The target is a bacteriophage minor capsid protein.

Target sequence: MNAEIVAQIIAGALHERPEFANVPIWEPTDEEKDGDTALLVNVTGADEIIPGNYTYKISGEIMYRQRSAEADPSGLVLDITAFSQACAEVMRALIGRSNGPDDPAAWVVLGAELSPAIPGTSETYMVYKCAYELFIQF

Starting binder sequence: SERERIEEIAERVVRHLMPSPERRERNAAALGADPDDPGDDAVFAEVYSRILGFVSADDLRAAFRRMRAR

Backbone model:
């Protein structure tokens, strides 16, 4: 079982949205780049909820960084409400998604939940964070 | 439509649960079901509908019936 594939699944689904299609994946060591809009999707936990059949609850975060209005007076690209709504729609669209039952590493998404976004604090960047839970069987 | 989406999801889930003897046996053992008894499809339907939420046990039972008819 490779729980990190869930981050890839979510990131791919995010990139299907017009809001995120050209937003690169953020690396944590990129904090010093100015002006960059970026996404990060991580995995923070994995819990097998039906022992023996590889049904997991995968936990993690979707994070979005953009220049703050103070650092870029041209304004914000995406507000927190729009970010939360787009992420919720992405998570809903993942339910039932599968790479195919015949794949040696087959998976199916069984469920998805998302907490409302919380703003971060930064003088240079606005950071939004949503916690997710994704239910998946391998 | 929303109904079509639900039916498509139900079919994808059932196709994942039942296509190989190993996965079928693994899932039946985990749920205390008999992999050879179609009546036990209801056990899978009840368990996975609770995880899915908006896809009902009846939707999953219908998907099982369609898969077995093939």
């Amino acid at each position: 079982m490779n729980a990190e594939i869930v981050a890839q699944i979510i990131a791919g689904a995010l990139h299907e949205r017009p809001e995120f299609a050209n937003v690169p994946i953020w690396e944590p060591t990129d904090e010093e780049k100015d002006g960059d809009t970026a996404l990060l999707v991580n995995v923070t936990g994995a819990d097998e909820i039906i022992p023996g059949n590889y049904t997991y609850k995968i936990s993690g975060e979707i994070m979005y960084r953009q220049r703050s209005a103070e650092a870029d007076p041209s304004g914000l690209v995406l507000d927190i409400t729009a970010f939360s709504q787009a992420c919720a729609e992405v998570m809903r669209a993942l339910i039932g998604r599968s790479n195919g039952p015949d794949d040696p590493a087959a998976w199916v998404v069984l469920g998805a939940e998302l907490s409302p976004a919380i703003p971060g604090t930064s003088e240079t960047y606005m950071v939004y964070k949503c916690a997710y839970e994704l239910f998946i069987q391998f | 439509s929303e109904r079509e989406r639900i039916e498509e999801i139900a079919e994808r889930v059932v196709r994942h649960l039942m296509p190989s003897p190993e996965r079928r046996e693994r899932n039946a053992a985990a749920l205390g079901a008999d992999p050879d008894d179609p009546g036990d499809d209801a056990v899978f339907a009840e368990v996975y509908s609770r995880i899915l939420g908006f896809v009902s046990a009846d939707d999953l039972r219908a998907a099982f019936r369609r898969m077995r008819a093939r």

All structures and outcomes here are computed, with effects on binding inferred from modelled complexes rather than measured.

Problem: What happens with methionine in place of His16, in the binder's first helix?

Solution: The design is predicted to bind far worse. His16 lies against the target's Ala106, Trp107, Val108 and Gln137, and hydrogen-bonds to both the backbone and side chain of Gln137. Methionine cannot reproduce those bonds, which may be why the complex is no longer modelled reliably.

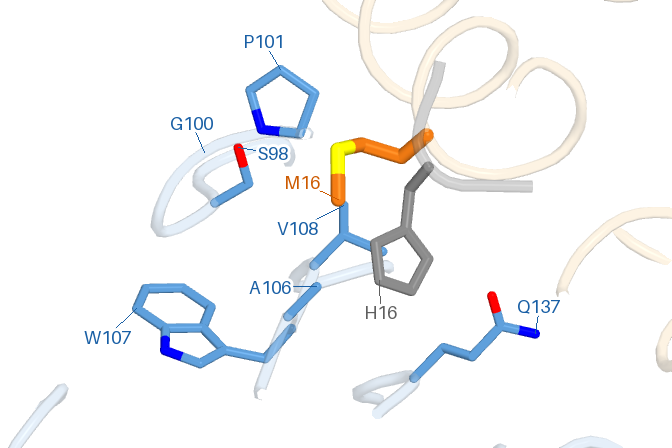
Methionine in place of His16 near target Trp107, Val108 and Gln137, with the old side chain gray, the new one orange and target residues blue. The close-ups each come from a single predicted structure, whose polar contacts are dashed; the discussion ignores those that don't recur across predictions.

Problem: How does leucine in place of His16 fare?

Solution: It ranks far lower than the parent, with no dependable binding position. Leucine offers hydrophobic bulk but neither a flat ring nor polar atoms for target Gln137, so filling space seems insufficient here.

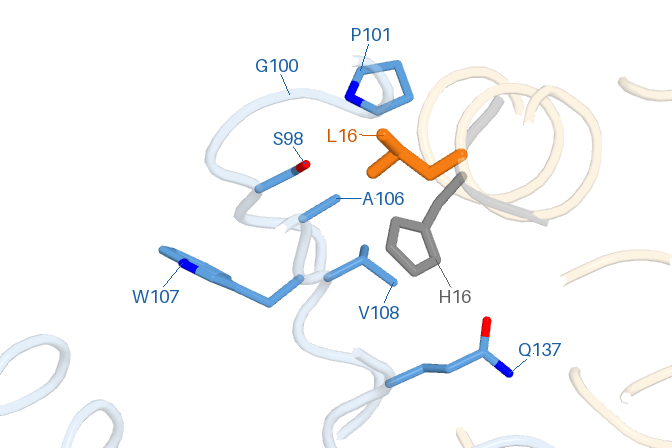
Leucine in place of His16, overlaid on the parent's pose near target Trp107, Val108 and Gln137.

Problem: What about valine in place of Arg5, early in the first helix?

Solution: Predicted binding is reduced. Despite their like charges, Arg5 rests against target Arg92 and hydrogen-bonds to its backbone. Valine is short, nonpolar and less suited to helices, any of which could contribute. Its own contacts are unknown because the modelled complex is uncertain.

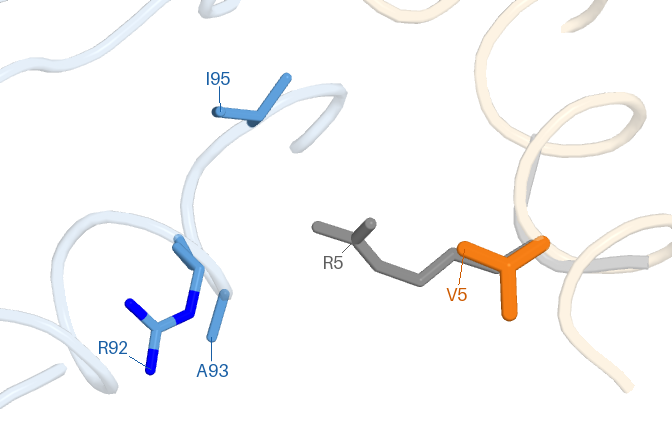
Valine in place of Arg5, with target Arg92, Ala93 and Ile95.

Problem: What is the effect of proline in place of Val13, within the same helix?

Solution: This is a far poorer predicted binder. Val13 makes a hydrophobic contact with target Leu110, and the edited design has no credible docked arrangement. Proline lacks the backbone hydrogen a helix needs, so it may distort the segment that also carries His16.

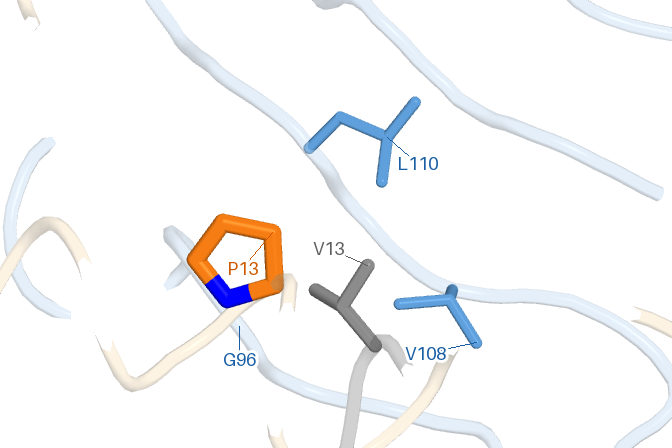
Proline in place of Val13, with target Gly96, Val108 and Leu110.

Problem: How does the first helix respond to aspartate in place of Arg15?

Solution: Predicted binding is greatly improved, and this design becomes the parent. Either side chain only grazes target Pro101. Elsewhere, binder Asn27 gains a hydrogen bond to target Gln137, while binder Pro19 loses contact with Pro101. The charge reversal may act indirectly on how the binder sits, but the local contacts do not explain so large a gain.

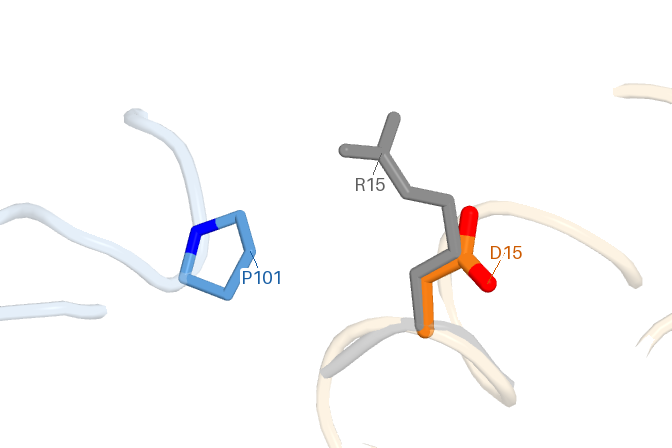
Aspartate in place of Arg15, with target Pro101.

Problem: What follows from glycine in place of Pro19, at the end of the first helix, with methionine in place of Arg26, in the second?

Solution: The design ranks higher, and both edits are carried forward. Pro19 has no lasting target contact in the parent, while Gly19 just brushes target Pro101. Met26 lies against target Asn53 and Tyr54 as arginine does, but gives up a hydrogen bond to the backbone of target Phe138. Glycine may free the turn and methionine may suit the tyrosine ring, though neither can be credited separately.

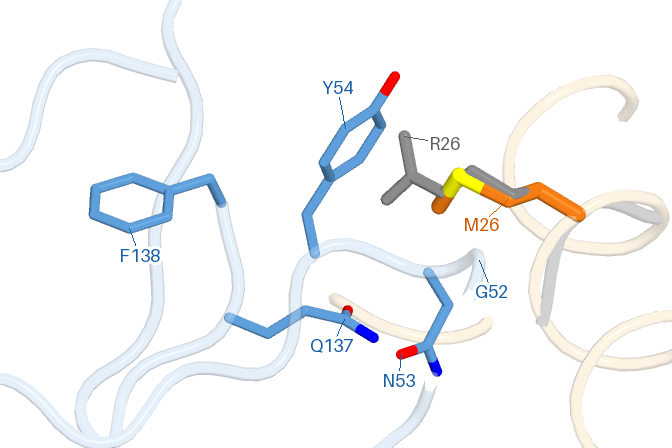
Methionine in place of Arg26, with target Asn53, Tyr54 and Phe138.

Problem: How does the binder fare with valine in place of Leu17, in the first helix, and isoleucine in place of Leu31, in the second?

Solution: It is predicted to bind much worse. Position 17 remains at the fringe of target Gln137, and position 31 loses a faint contact with target Ile50. Binder Tyr48 also loses its packing against Ile50 and its hydrogen bond to target Thr55. Both new side chains branch close to the backbone and could disturb the helices around Tyr48, but their effects cannot be separated.

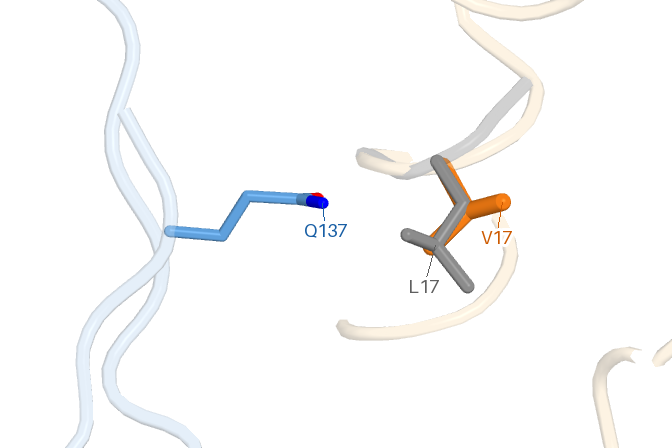
Valine in place of Leu17, with target Gln137.

Problem: What does valine in place of Arg5 do in the current parent?

Solution: The design ranks far lower. Arg5 still packs against target Arg92 and bonds to its backbone in the parent, whereas the valine version cannot be placed with confidence. A loss in both backgrounds suggests that these contacts outweigh any repulsion between the arginines.

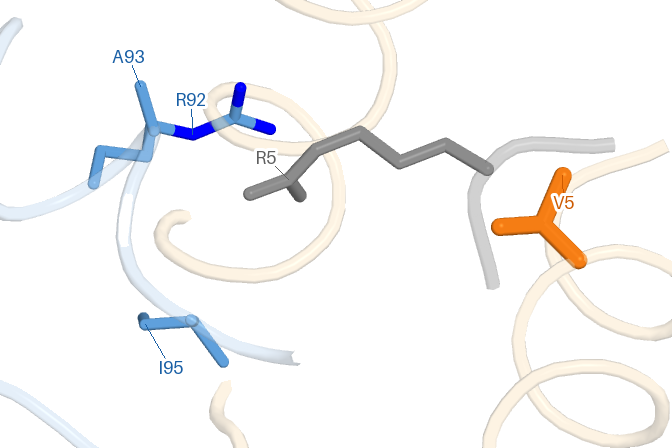
Valine in place of Arg5, overlaid on the parent's pose near target Arg92, Ala93 and Ile95.

Problem: What comes of tyrosine in place of His16 together with lysine in place of Tyr48, in the third helix?

Solution: Predicted binding is sharply reduced, and no trustworthy pose emerges. The parent's Tyr48 packs against target Ile50 and Leu110 and hydrogen-bonds to Asn53, Thr55 and Gln137. Flexible, charged lysine is an unlikely stand-in, while tyrosine at 16 may be too long to bond to Gln137 as histidine does. Either edit could be responsible.

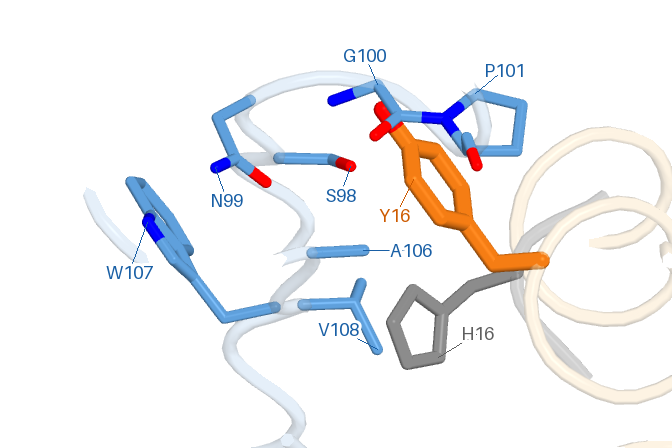
Tyrosine in place of His16, overlaid on the parent's pose near target Ala106, Trp107 and Val108.

Problem: And tryptophan in place of Tyr48, on its own?

Solution: The result is a much poorer predicted binder, with an uncertain position on the target. Tryptophan remains aromatic but is bulkier and lacks the hydroxyl. The site probably favors tyrosine's ring size beside target Ile50 and Leu110, along with its ability to reach the polar partners.

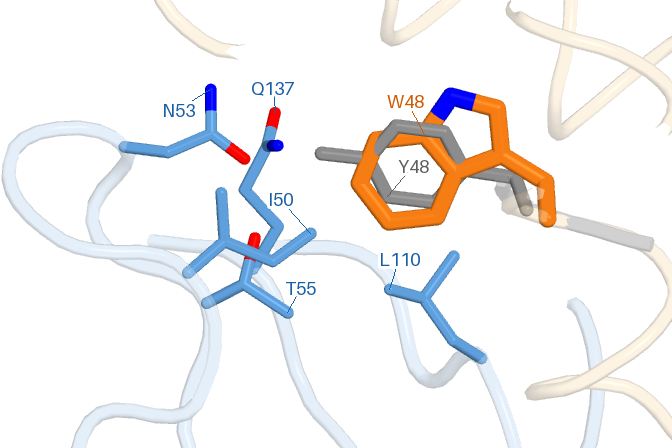
Tryptophan in place of Tyr48, with target Ile50, Asn53, Thr55, Leu110 and Gln137.

Problem: What happens to the first helix with aspartate in place of Glu2 and isoleucine in place of Val13?

Solution: This design ranks far below the parent. Glu2 forms a salt bridge with target Arg92, which the shorter aspartate does not maintain. Ile13 still meets target Leu110, and binder Ile51 gains contact with target Ile50. The lost salt bridge is a plausible cause, although extra bulk at 13 could also matter.

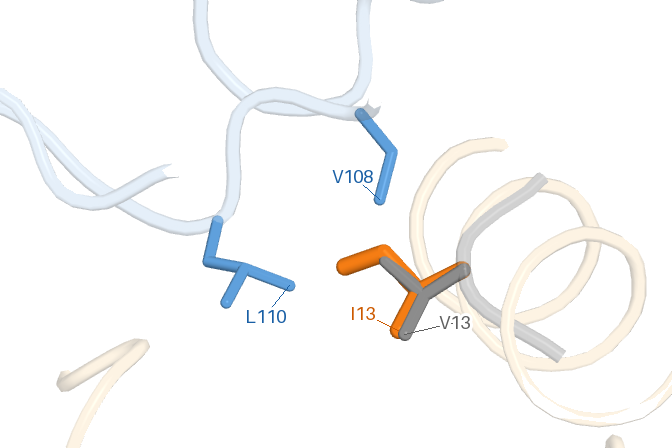
Isoleucine in place of Val13, with target Val108 and Leu110.

Problem: How does glutamine in place of His16 compare with the parent?

Solution: It is predicted to bind far worse, and the model of the complex is unreliable. Glutamine can donate and accept hydrogen bonds, so polarity alone appears no more sufficient than hydrophobicity. Histidine's compact ring probably matters for lying against target residues 106 to 108 while bonding to Gln137.

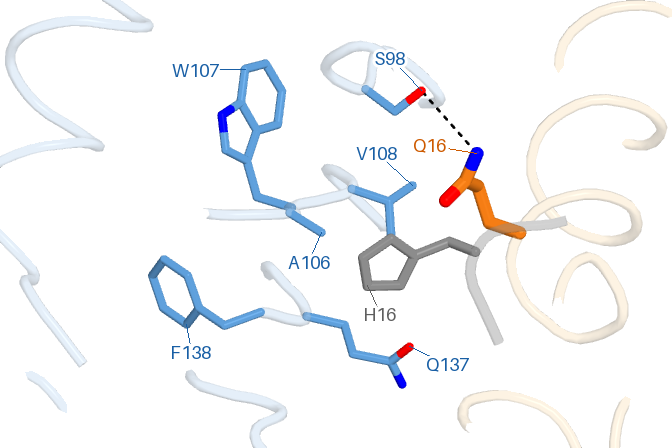
Glutamine in place of His16, with target Ala106, Trp107, Val108 and Gln137.

Problem: What does valine in place of Ser20 do in the loop after the first helix?

Solution: Predicted binding is improved, making this the new parent. Serine has no persistent target contact, but valine settles against target Pro101, whose nonpolar ring likely suits it. Binder Arg23 also switches its hydrogen bond from the backbone of target Phe138 to that of Pro101.

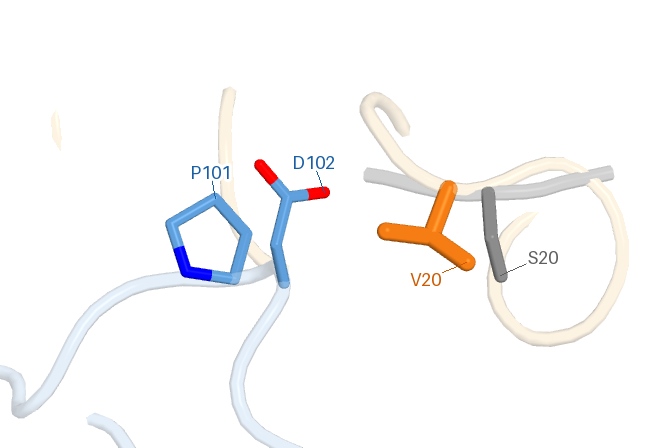
Valine in place of Ser20, with target Pro101 and Asp102.

Problem: What about leucine in place of Met67, in the fourth helix?

Solution: Predicted binding is essentially unchanged, and the parent stays. Neither side chain engages the target. Binder Arg12 loses a hydrogen bond to the backbone of target Gly96, apparently at little cost.

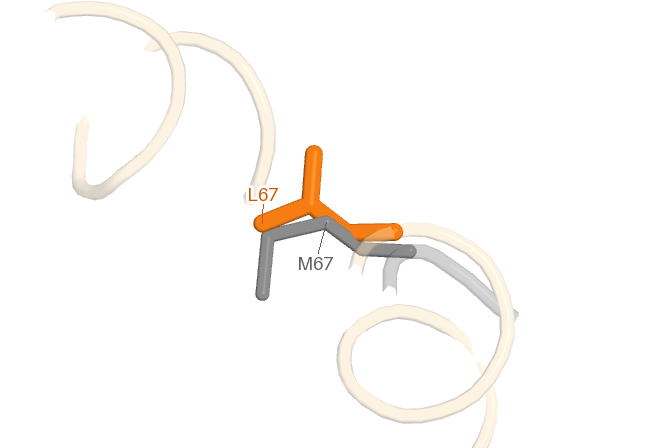
Leucine in place of Met67, with no target residue close enough to draw.

Problem: What happens when arginine in place of Met26 accompanies leucine in place of Met67?

Solution: The design ranks about level with the parent, so neither edit is kept. Arg26 retains the packing against target Asn53 and Tyr54 and restores the hydrogen bond to Phe138's backbone, while Leu67 remains out of contact. Since Leu67 alone changes little, position 26 seems to accept either long side chain. This hints that Gly19 mattered more in the earlier pair, without establishing it.

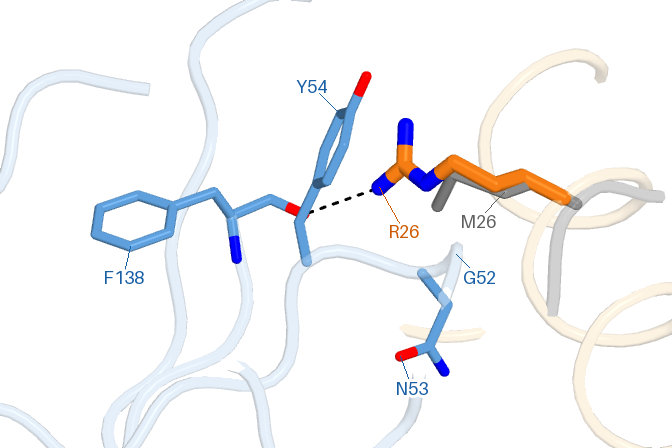
Arginine in place of Met26, with target Asn53, Tyr54 and Phe138.

Problem: What is the effect of glutamine in place of Ile51, in the third helix?

Solution: The design is a far poorer predicted binder. Glutamine touches the same target residues, Ile49, Leu110 and Phe135, but brings a polar amide to a hydrophobic patch, which is probably costly. Binder Leu52 gains a backbone hydrogen bond with target Leu110, and binder Phe54 meets target Arg92. These fail to compensate, while binder Arg5 loses its packing against Arg92 and Tyr48 its bond to target Thr55.

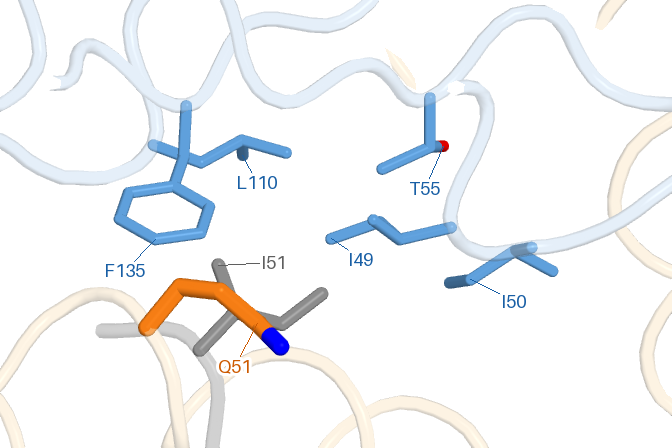
Glutamine in place of Ile51, with target Ile49, Leu110 and Phe135.

The best design overall carries Asp15, Gly19, Val20 and Met26. It is predicted to bind far better than the starting binder, with a confidently modelled interface.

Final binder sequence: SERERIEEIAERVVDHLMGVPERREMNAAALGADPDDPGDDAVFAEVYSRILGFVSADDLRAAFRRMRAR

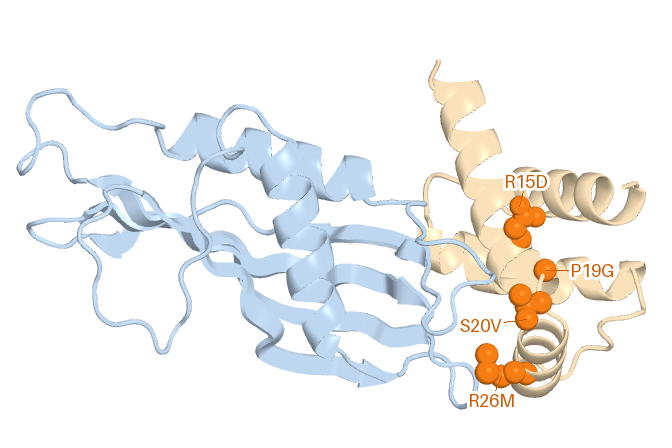
The final complex, with the target pale blue, the binder pale orange and side chains that differ from the start shown as orange spheres.

The predictions favor a binder that keeps His16 and Tyr48, rings that combine packing with hydrogen bonds around target Gln137. They favor hydrophobic side chains at binder positions 13 and 51 against target Leu110; Leu52 joins them, and Ile9 and Phe54 cover target Ile95, though those three are untested. At target Arg92, the preferred arrangement has the long side chains of Glu2 and Arg5. Near target Pro101, aspartate at 15 and valine at 20 are favored, with glycine at 19 possibly helping. Position 26 accepts methionine or arginine against target Asn53 and Tyr54.

The predictions argue against replacing either key ring, shortening Arg5 to valine, putting proline at 13 or placing a polar group at 51. Even conservative pairs of edits, at 2 and 13 or at 17 and 31, can sharply reduce predicted binding.